# Side-chain swaps in a minibinder designed against FlbT

Target, the flagellar biosynthesis repressor FlbT from Azospirillaceae: MAPEERIVVNGALIQADGRCTLIFLNNVSFLTEKHIMPPQAASTPARRIYFMIQNSYMATDQERPPLLTTLESFIDDFFQATTIDAIKETLESIRQLVARGEYYQALKLADAVMKHEDRFLSQPSWQDSRKA

Starting binder, 79 residues in three helices: SAEDARTFAELYNKAYEEPYEELGGKLTPKQKKDVEAYSERRGKQILGPMKFKKTMKKLGEALGENSVMGRIFLEYANN

Predicted starting complex, target first:
């Protein structure tokens, strides 16, 4: 690991105090530095869902209940905003994974929704209609 | 701003067809029209940074006195 690099291992946030090497001797759930979202980056509906799942994953048992309540609210808002059945199904899958405490798998689905959202935000086809 | 919300709603509606197709589905013309209208109204609510900051403030307060996560949320909400 590079100095000051952060990772999440089985929900524990770990930061390197200097150059180090970690060897995992059994299976772990692993979230790399670039996938740890700060609150400033949670600027879209899908990113806000990802952010709340991430925080619930890293939370202590005492911290987790209010985070889960907020996450449910963000999922509900997005579910009501879309009429796309496949997106609704993905949001329901996220909801069920979170209810089972399977936060890493829920993050993978939220990341997929973010990637589709980014295509929408980064390729504004309305710019082509204004080129005339 | 209202202009930004309209732009997002238009882009949001168009992008939902692509994710739906990748997940094995496709919007009908009626569904696209309904998604555009609904998403414009809801996009303003979803994209409200003041509402998100208010939520982060409430979470920071609820997480309690010694939560590192709670302090991060309060710092974001207050700056």
């Amino acid at each position: 690991m590079a100095p000051e690099e952060r990772i999440v291992v089985n929900g524990a946030l770990i930061q390197a105090d200097g150059r180090c090497t970690l060897i995992f001797l059994n299976n772990v759930s692993f979230l790399t530095e670039k996938h740890i979202m700060p609150p400033q980056a949670a600027s879209t509906p899908a990113r806000r869902i990802y952010f709340m799942i991430q925080n619930s994953y890293m939370a202590t048992d005492q911290e987790r209940p209010p985070l889960l309540t907020t996450l449910e609210s963000f999922i509900d808002d997005f579910f009501q905003a879309t009429t796309i059945d496949a997106i609704k199904e993905t949001l329901e899958s996220i909801r069920q994974l979170v209810a089972r405490g399977e936060y890493y798998q829920a993050l993978k689905l939220a990341d997929a929704v973010m990637k589709h959202e980014d295509r929408f935000l980064s390729q504004p086809s309305w710019q082509d209609s204004r080129k005339a | 701003s209202a202009e930004d919300a309209r732009t997002f709603a238009e882009l949001y509606n168009k992008a939902y067809e692509e994710p739906y197709e990748e997940l094995g589905g496709k919007l009908t013309p009626k569904q696209k029209k309904d998604v555009e209208a609904y998403s414009e109204r809801r996009g303003k609510q979803i994209l409200g940074p003041m509402k998100f900051k208010k939520t982060m403030k409430k979470l920071g307060e609820a997480l309690g006195e010694n939560s590192v996560m709670g302090r991060i949320f309060l710092e974001y909400a207050n700056n």

The site is a largely helical surface of FlbT, where Phe51, Met52, Leu67 and Phe74 form a hydrophobic patch bordered by Pro39, Arg48, Asn55 and Glu63. Binder helices 2 and 3 lie across it. All structures and binding outcomes here are computed estimates, with no experiment behind them. Each candidate is made from, and compared with, the running best, initially the starting binder.

## The patch and its margins

The first candidate changes binder phenylalanine 8 to tyrosine and glutamine 31 to asparagine. Phe8 rests on target Phe120, while Gln31 has no stable contact. The short version: likely no change in binding. In a shifted pose, Tyr8 meets target Glu117 and binder Leu47 reaches target Pro45, perhaps an even trade. The starting binder stays.

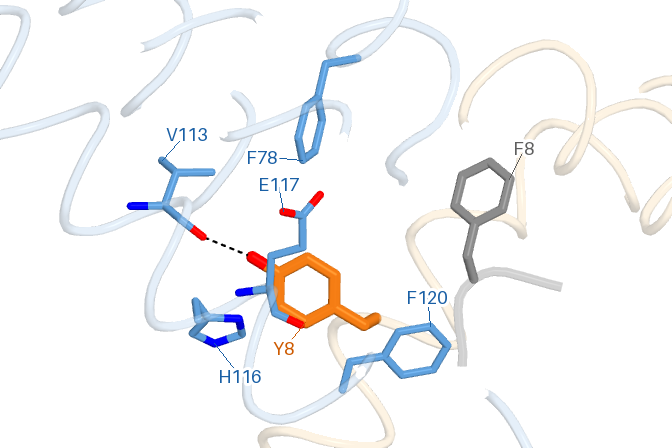
Phenylalanine 8 to tyrosine near target Glu117 and Phe120, with the old binder overlaid on the new pose; the old side chain is gray, the new one orange and target residues blue. Only one of the repeated predictions is pictured each time, with dashes for its possible hydrogen bonds; only those that persist from model to model count as bonds in the text.

Next comes threonine 55 to tryptophan, where helix 2 lies against target Phe74. Carrying this swap, the binder is predicted to bind worse than the running best. No reliable pose emerges, possibly because the indole is too large for the space threonine fills. Thr55 stays.

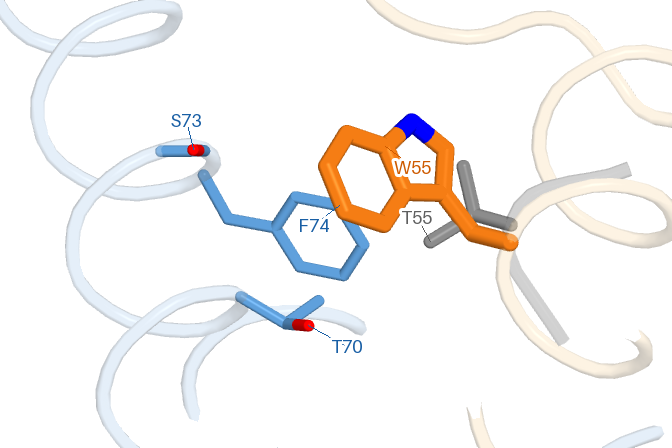
Threonine 55 to tryptophan beside target Thr70, Ser73 and Phe74.

Leucine 23 to valine is paired with phenylalanine 73 to alanine. Leu23 has no lasting contact, whereas Phe73, on helix 3, sits against target Phe51, Asn55 and Leu67. The variant is modeled to be about as good a binder as the running best. It docks differently, with Ala73 on target Pro39, so the new arrangement may compensate for the missing ring. Neither swap is kept.

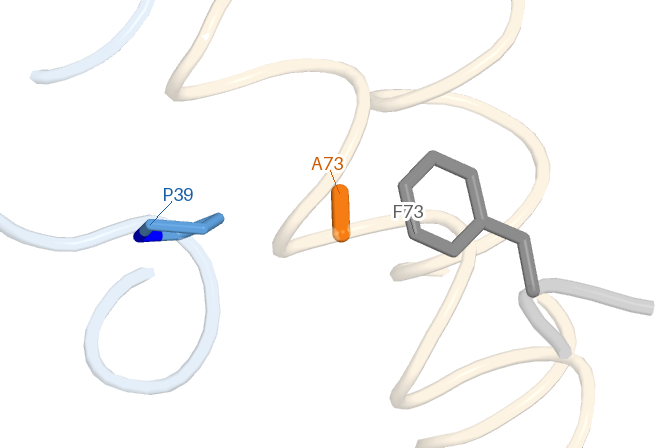
Phenylalanine 73 to alanine near target Pro39, with the old binder overlaid on the new pose.

Another candidate combines tyrosine 38 to methionine with isoleucine 46 to phenylalanine. Tyr38 grazes target Ala81; Ile46 contacts target Pro45 and has a backbone hydrogen bond with target Arg48. The predicted effect on binding is negligible. After a shift, Phe46 retains Pro45 without the hydrogen bond, and Met38 has no steady partner. This margin seems to accept another hydrophobic shape, but the pair is set aside.

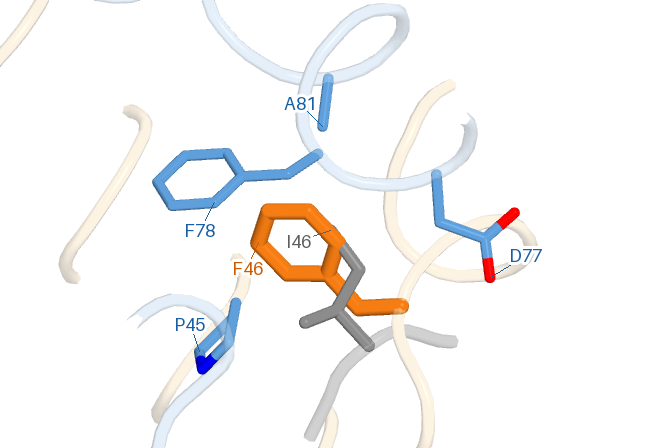
Isoleucine 46 to phenylalanine near target Pro45, Phe78 and Ala81.

Glutamate 22 to lysine comes with isoleucine 72 to valine. Glu22 makes no regular contact, and Ile72 leans on target Pro39. For binding to the target, the pair is predicted to be harmful. The complex has no dependable pose, leaving the charge reversal and the shortened side chain both possible causes. Both are dropped.

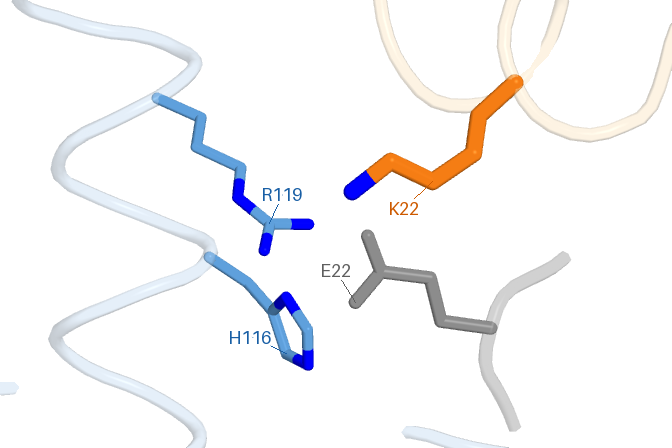
Glutamate 22 to lysine near target His116 and Arg119, with the variant placed on the earlier pose.

The next swaps are arginine 42 to tyrosine and isoleucine 46 to leucine. Arg42 brushes target Asp77 and Ala81, and Ile46 has its contacts with target Pro45 and Arg48. In brief, binding is likely unchanged. The pose shifts, Tyr42 skims Ala81, and Leu46 lies on Pro45 and Ala81 without the hydrogen bond. Position 46 again appears tolerant, and the starting binder remains.

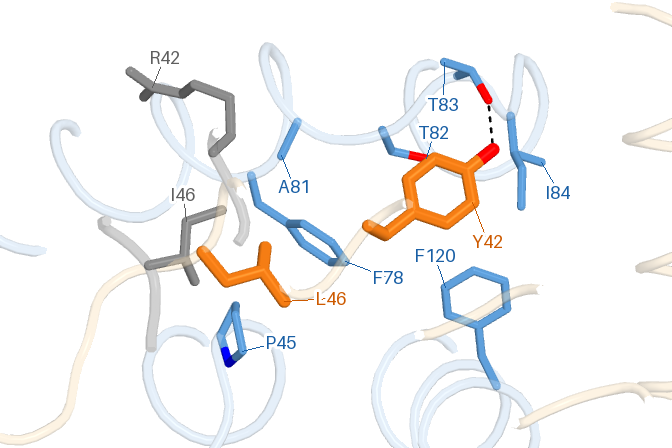
Isoleucine 46 to leucine and arginine 42 to tyrosine near target Pro45, Phe78 and Ala81.

## Helical faces around the patch

Tyrosine 20 to lysine accompanies methionine 69 to leucine. Tyr20 has no stable target partner; Met69 touches target Asn55, Met58, Ala59 and Leu67. With these swaps, the binder is expected to bind better than the running best. Leu69 keeps Asn55 and Ala59, Lys20 has no steady contact, and the shifted pose gives binder Lys51 a salt bridge with target Asp77. The less flexible leucine may seat helix 3 better, although neither swap is isolated. This becomes the running best.

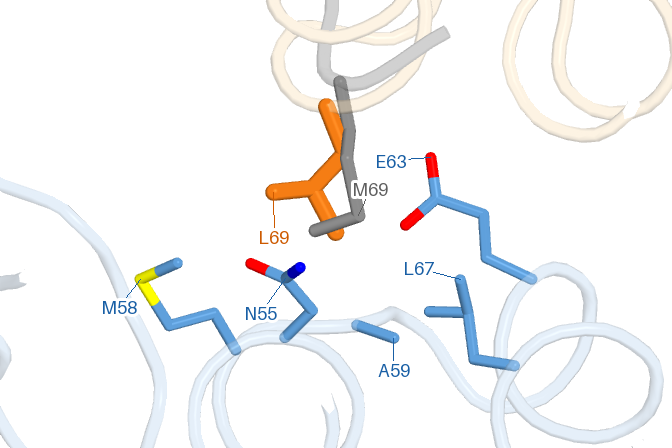
Methionine 69 to leucine among target Asn55, Met58, Ala59, Glu63 and Leu67.

Phenylalanine 52 to tyrosine alters a helix 2 ring surrounded by target Ala42, Arg48, Phe51 and Phe74. The variant is predicted to be a worse binder than the running best. Tyr52 hydrogen-bonds to the backbone of target Pro39 but loses Phe51. The accompanying shift brings binder Ser67 against target Glu63 and breaks the salt bridge to target Asp77. Accommodating the hydroxyl probably disturbs packing more than the hydrogen bond repays, and Phe52 stays.

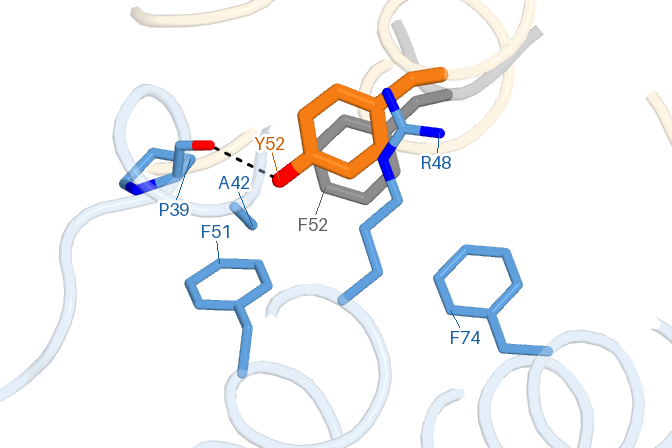
Phenylalanine 52 to tyrosine among target Pro39, Ala42, Arg48, Phe51 and Phe74.

Alanine 9 to leucine enlarges a helix 1 residue with no persistent target contact. The computed effect on binding is essentially none. Although the pose shifts, Leu9 also finds no partner, so the added surface presumably goes unused. Ala9 stays.

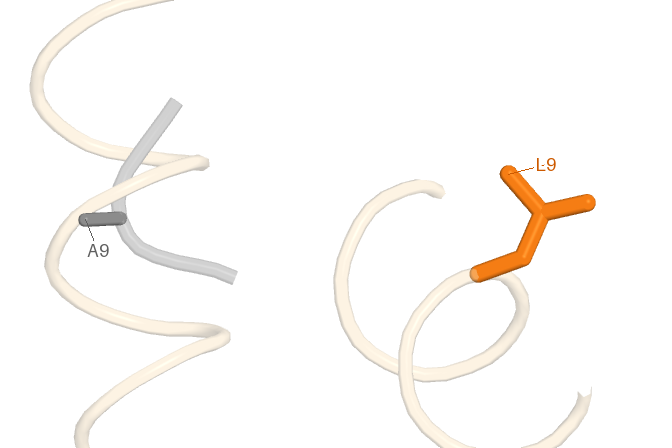
Alanine 9 to leucine, with the old binder overlaid on the new pose and no target residue close enough to draw.

Alanine 62 to lysine is joined by glutamate 75 to aspartate. Neither original residue engages the target steadily. For binding, the pair is predicted to be beneficial. Lys62 now lies on target Pro66, while Asp75 remains unengaged. The shifted pose lacks the salt bridge to target Asp77, which therefore seems dispensable. Lysine's methylene groups may supply useful packing, though the credit cannot be divided. Both swaps enter the running best.

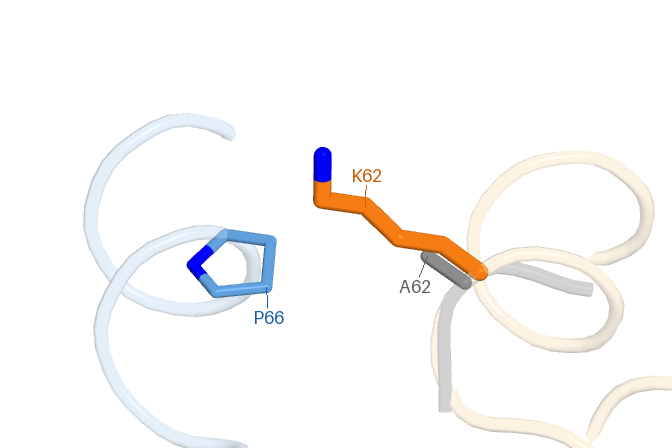
Alanine 62 to lysine beside target Pro66.

Phenylalanine 8 to tyrosine returns, now with leucine 23 to isoleucine. In the running best, Phe8 has no stable contact and Leu23 just reaches target Arg130. The short version: likely worse binding. The binder docks differently, with Tyr8 grazing target Leu121 and Ile23 lacking a steady partner. Such faint contacts do not explain the result, and both swaps are dropped.

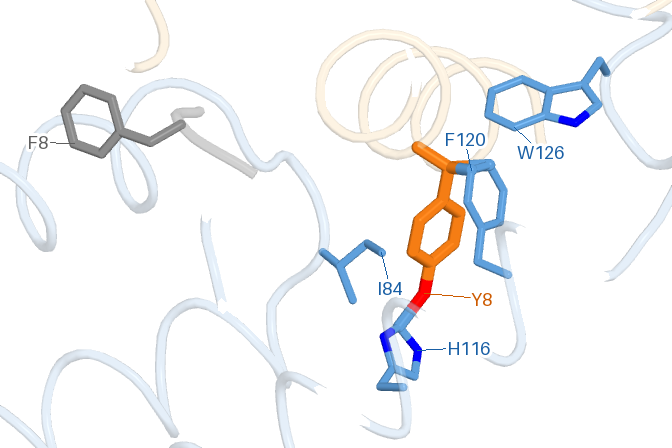
Phenylalanine 8 to tyrosine near target Ile84, His116, Phe120 and Trp126, with the old binder overlaid on the new pose.

## The hydrophobic center

Leucine 59 to lysine is combined with tyrosine 76 to lysine. Leu59 nestles among target Met52, Pro66, Leu67 and Thr70, and Tyr76 covers target Pro39 and Gln40. Carrying both, the binder is predicted to bind far worse than the running best. No trustworthy pose is found. Burying a charge at position 59 is a plausible cause, but losing the ring at 76 may also matter. The pair is discarded.

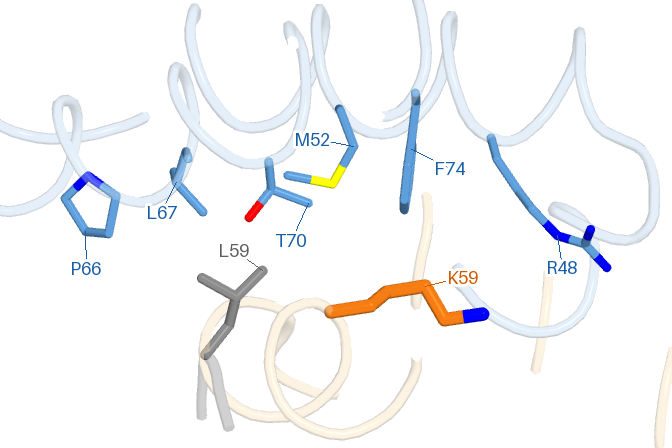
Leucine 59 to lysine near target Met52, Pro66, Leu67 and Thr70, with the variant placed on the earlier pose.

Phenylalanine 73 to leucine, on its own, replaces the ring that meets target Phe51, Asn55 and Leu67. The variant is modeled to bind about as well as the running best. In a different pose, Leu73 contacts only Phe51. As with alanine, redocking may make up for a smaller nonpolar side chain. Phe73 stays.

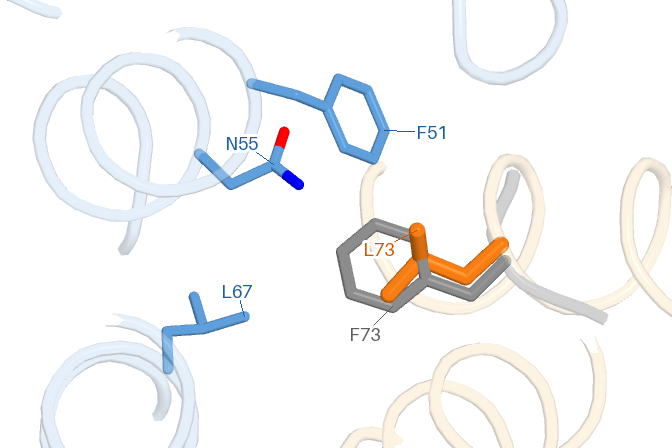
Phenylalanine 73 to leucine beside target Phe51, Asn55 and Leu67.

## Helix 1 and the Arg48 edge

Glutamate 17 to tryptophan comes with glutamate 18 to phenylalanine. Glu17 has no regular contact, and Glu18 brushes target Phe120. The predicted effect is unfavorable. After a shift, Trp17 lies against target Pro45, Phe78 and Ala81, and Phe18 skims target Gln80 and Ala81. The added packing does not account for this, though it may pull the binder from a better placement. Both glutamates stay.

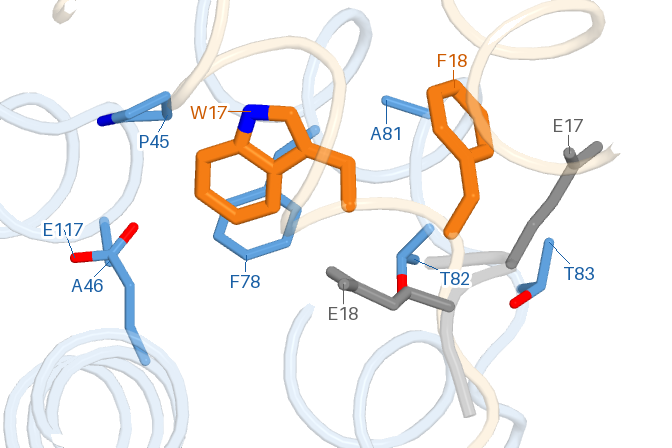
Glutamate 17 to tryptophan and glutamate 18 to phenylalanine near target Pro45, Phe78 and Ala81, with the old binder overlaid on the new pose.

Glycine 48 to tryptophan is paired with phenylalanine 73 to threonine. Binder Gly48 lightly touches target Arg48, and Phe73 rests on target Phe51, Asn55 and Leu67. For binding, the pair is predicted to be very harmful. The pose shifts: Trp48 only grazes the arginine, Thr73 has no stable contact, and binder Leu69 loses Asn55. Since alanine and leucine are tolerated at 73, threonine's polarity and branching, or tryptophan's bulk, seem likelier causes than the missing ring. Neither is kept.

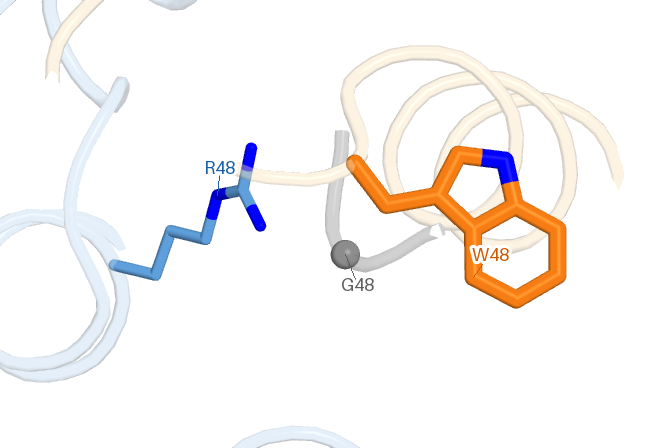
Glycine 48 to tryptophan beside target Arg48.

Tyrosine 12 to arginine accompanies a repeat of glutamate 18 to phenylalanine. Tyr12 has no steady partner, while Glu18 skims target Phe120. In short, binding is likely worse. Neither new side chain engages the target, although the shift brings binder Ala37 onto target Phe120 and binder Lys44 onto target Pro45 and Leu121. These contacts leave the decline unexplained. Phe18 is common to this candidate and the earlier one but is never tested alone, and the pair is dropped.

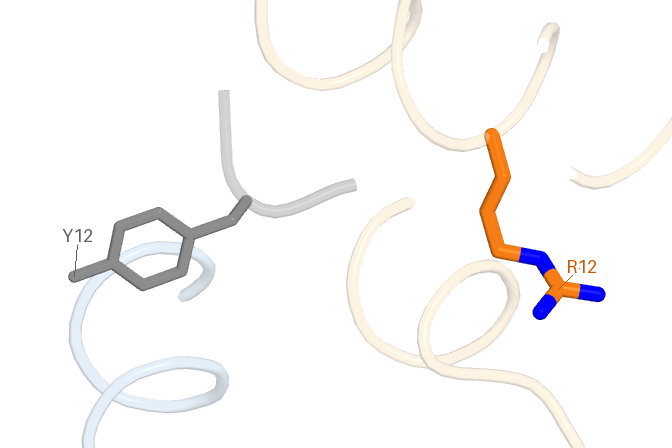
Tyrosine 12 to arginine, with the old binder overlaid on the new pose and no target residue close enough to draw.

Proline 49 to glutamine changes a helix 2 residue in slight contact with target Arg48. Carrying it, the binder is predicted to bind far better than the running best. Gln49 only brushes target Ser43 and Arg48, but the pose shifts and binder Glu22 settles against target Trp126. Proline cannot donate a backbone hydrogen bond, so replacing it may regularize helix 2 and improve the fit elsewhere. This becomes the running best.

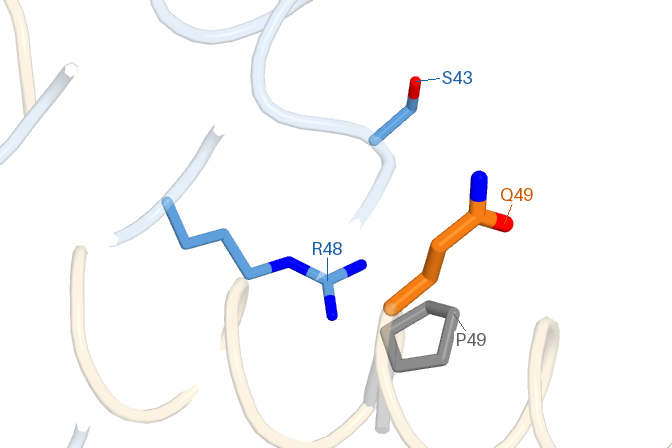
Proline 49 to glutamine near target Ser43 and Arg48.

Glutamate 22 to alanine is combined with lysine 62 to glutamate. Glu22 now contacts target Trp126 and forms a salt bridge with target Arg130, and Lys62 lies on target Pro66. The variant is modeled to be about as good a binder as the running best. Ala22 keeps Trp126 but loses Arg130, and Glu62 keeps Pro66. Unless the swaps offset each other, packing seems to matter more than charge at both positions. Neither is adopted.

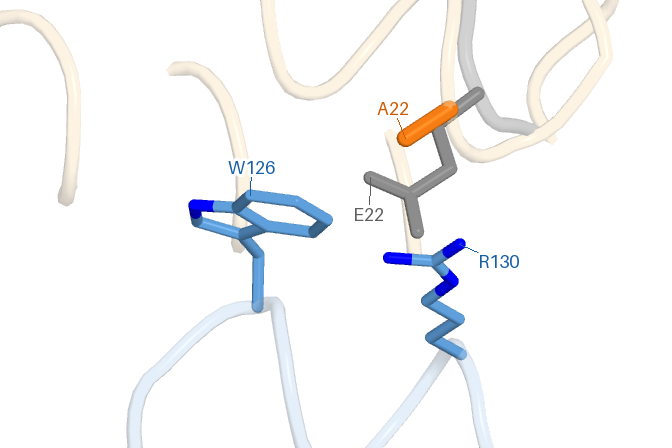
Glutamate 22 to alanine near target Trp126 and Arg130.

## The FlbT interface as a whole

The best design carries Lys20, Gln49, Lys62, Leu69 and Asp75. It has a confidently modeled interface and is predicted to bind far better than the starting binder.

Its sequence: SAEDARTFAELYNKAYEEPKEELGGKLTPKQKKDVEAYSERRGKQILGQMKFKKTMKKLGEKLGENSVLGRIFLDYANN

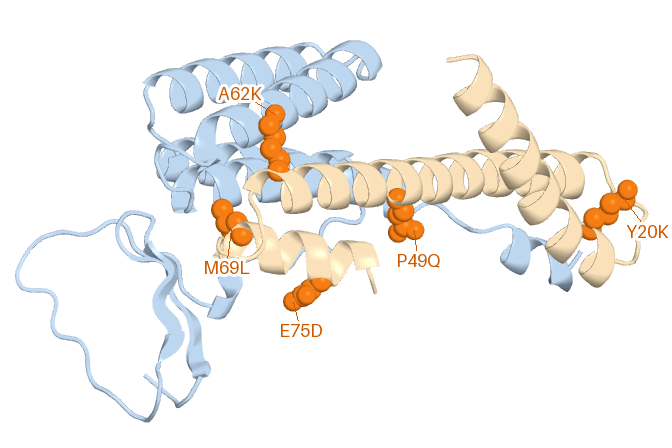
The final complex, with the target pale blue, the binder pale orange and side chains that differ from the start as orange spheres.

The predictions favor a hydrophobic center, with binder Phe52, Met56 and Phe73 around target Phe51, and binder Leu59 among target Met52, Pro66, Leu67 and Thr70. Position 52 prefers phenylalanine to tyrosine, whereas 73 accepts smaller nonpolar residues in altered poses. On helix 3, Leu69 covers target Asn55, Met58 and Ala59, and Ile72 and Tyr76 meet target Pro39.

At the edges, the models favor glutamine over proline at binder position 49, the clearest single gain, and accept a long side chain of either charge at 62. Binder Ser67 hydrogen-bonds to target Glu63. Target Trp126 offers another packing surface, met by binder Pro19, Glu22, Leu23, Asp34 and Tyr38, and the neighboring salt bridge appears optional.

The predictions argue against tryptophan at 55 and tyrosine at 52. With blame less certain because the swaps are paired, they also disfavor lysines at 59 and 76, tryptophan at 48 with threonine at 73, lysine at 22 with valine at 72, and aromatic replacements at 17 and 18.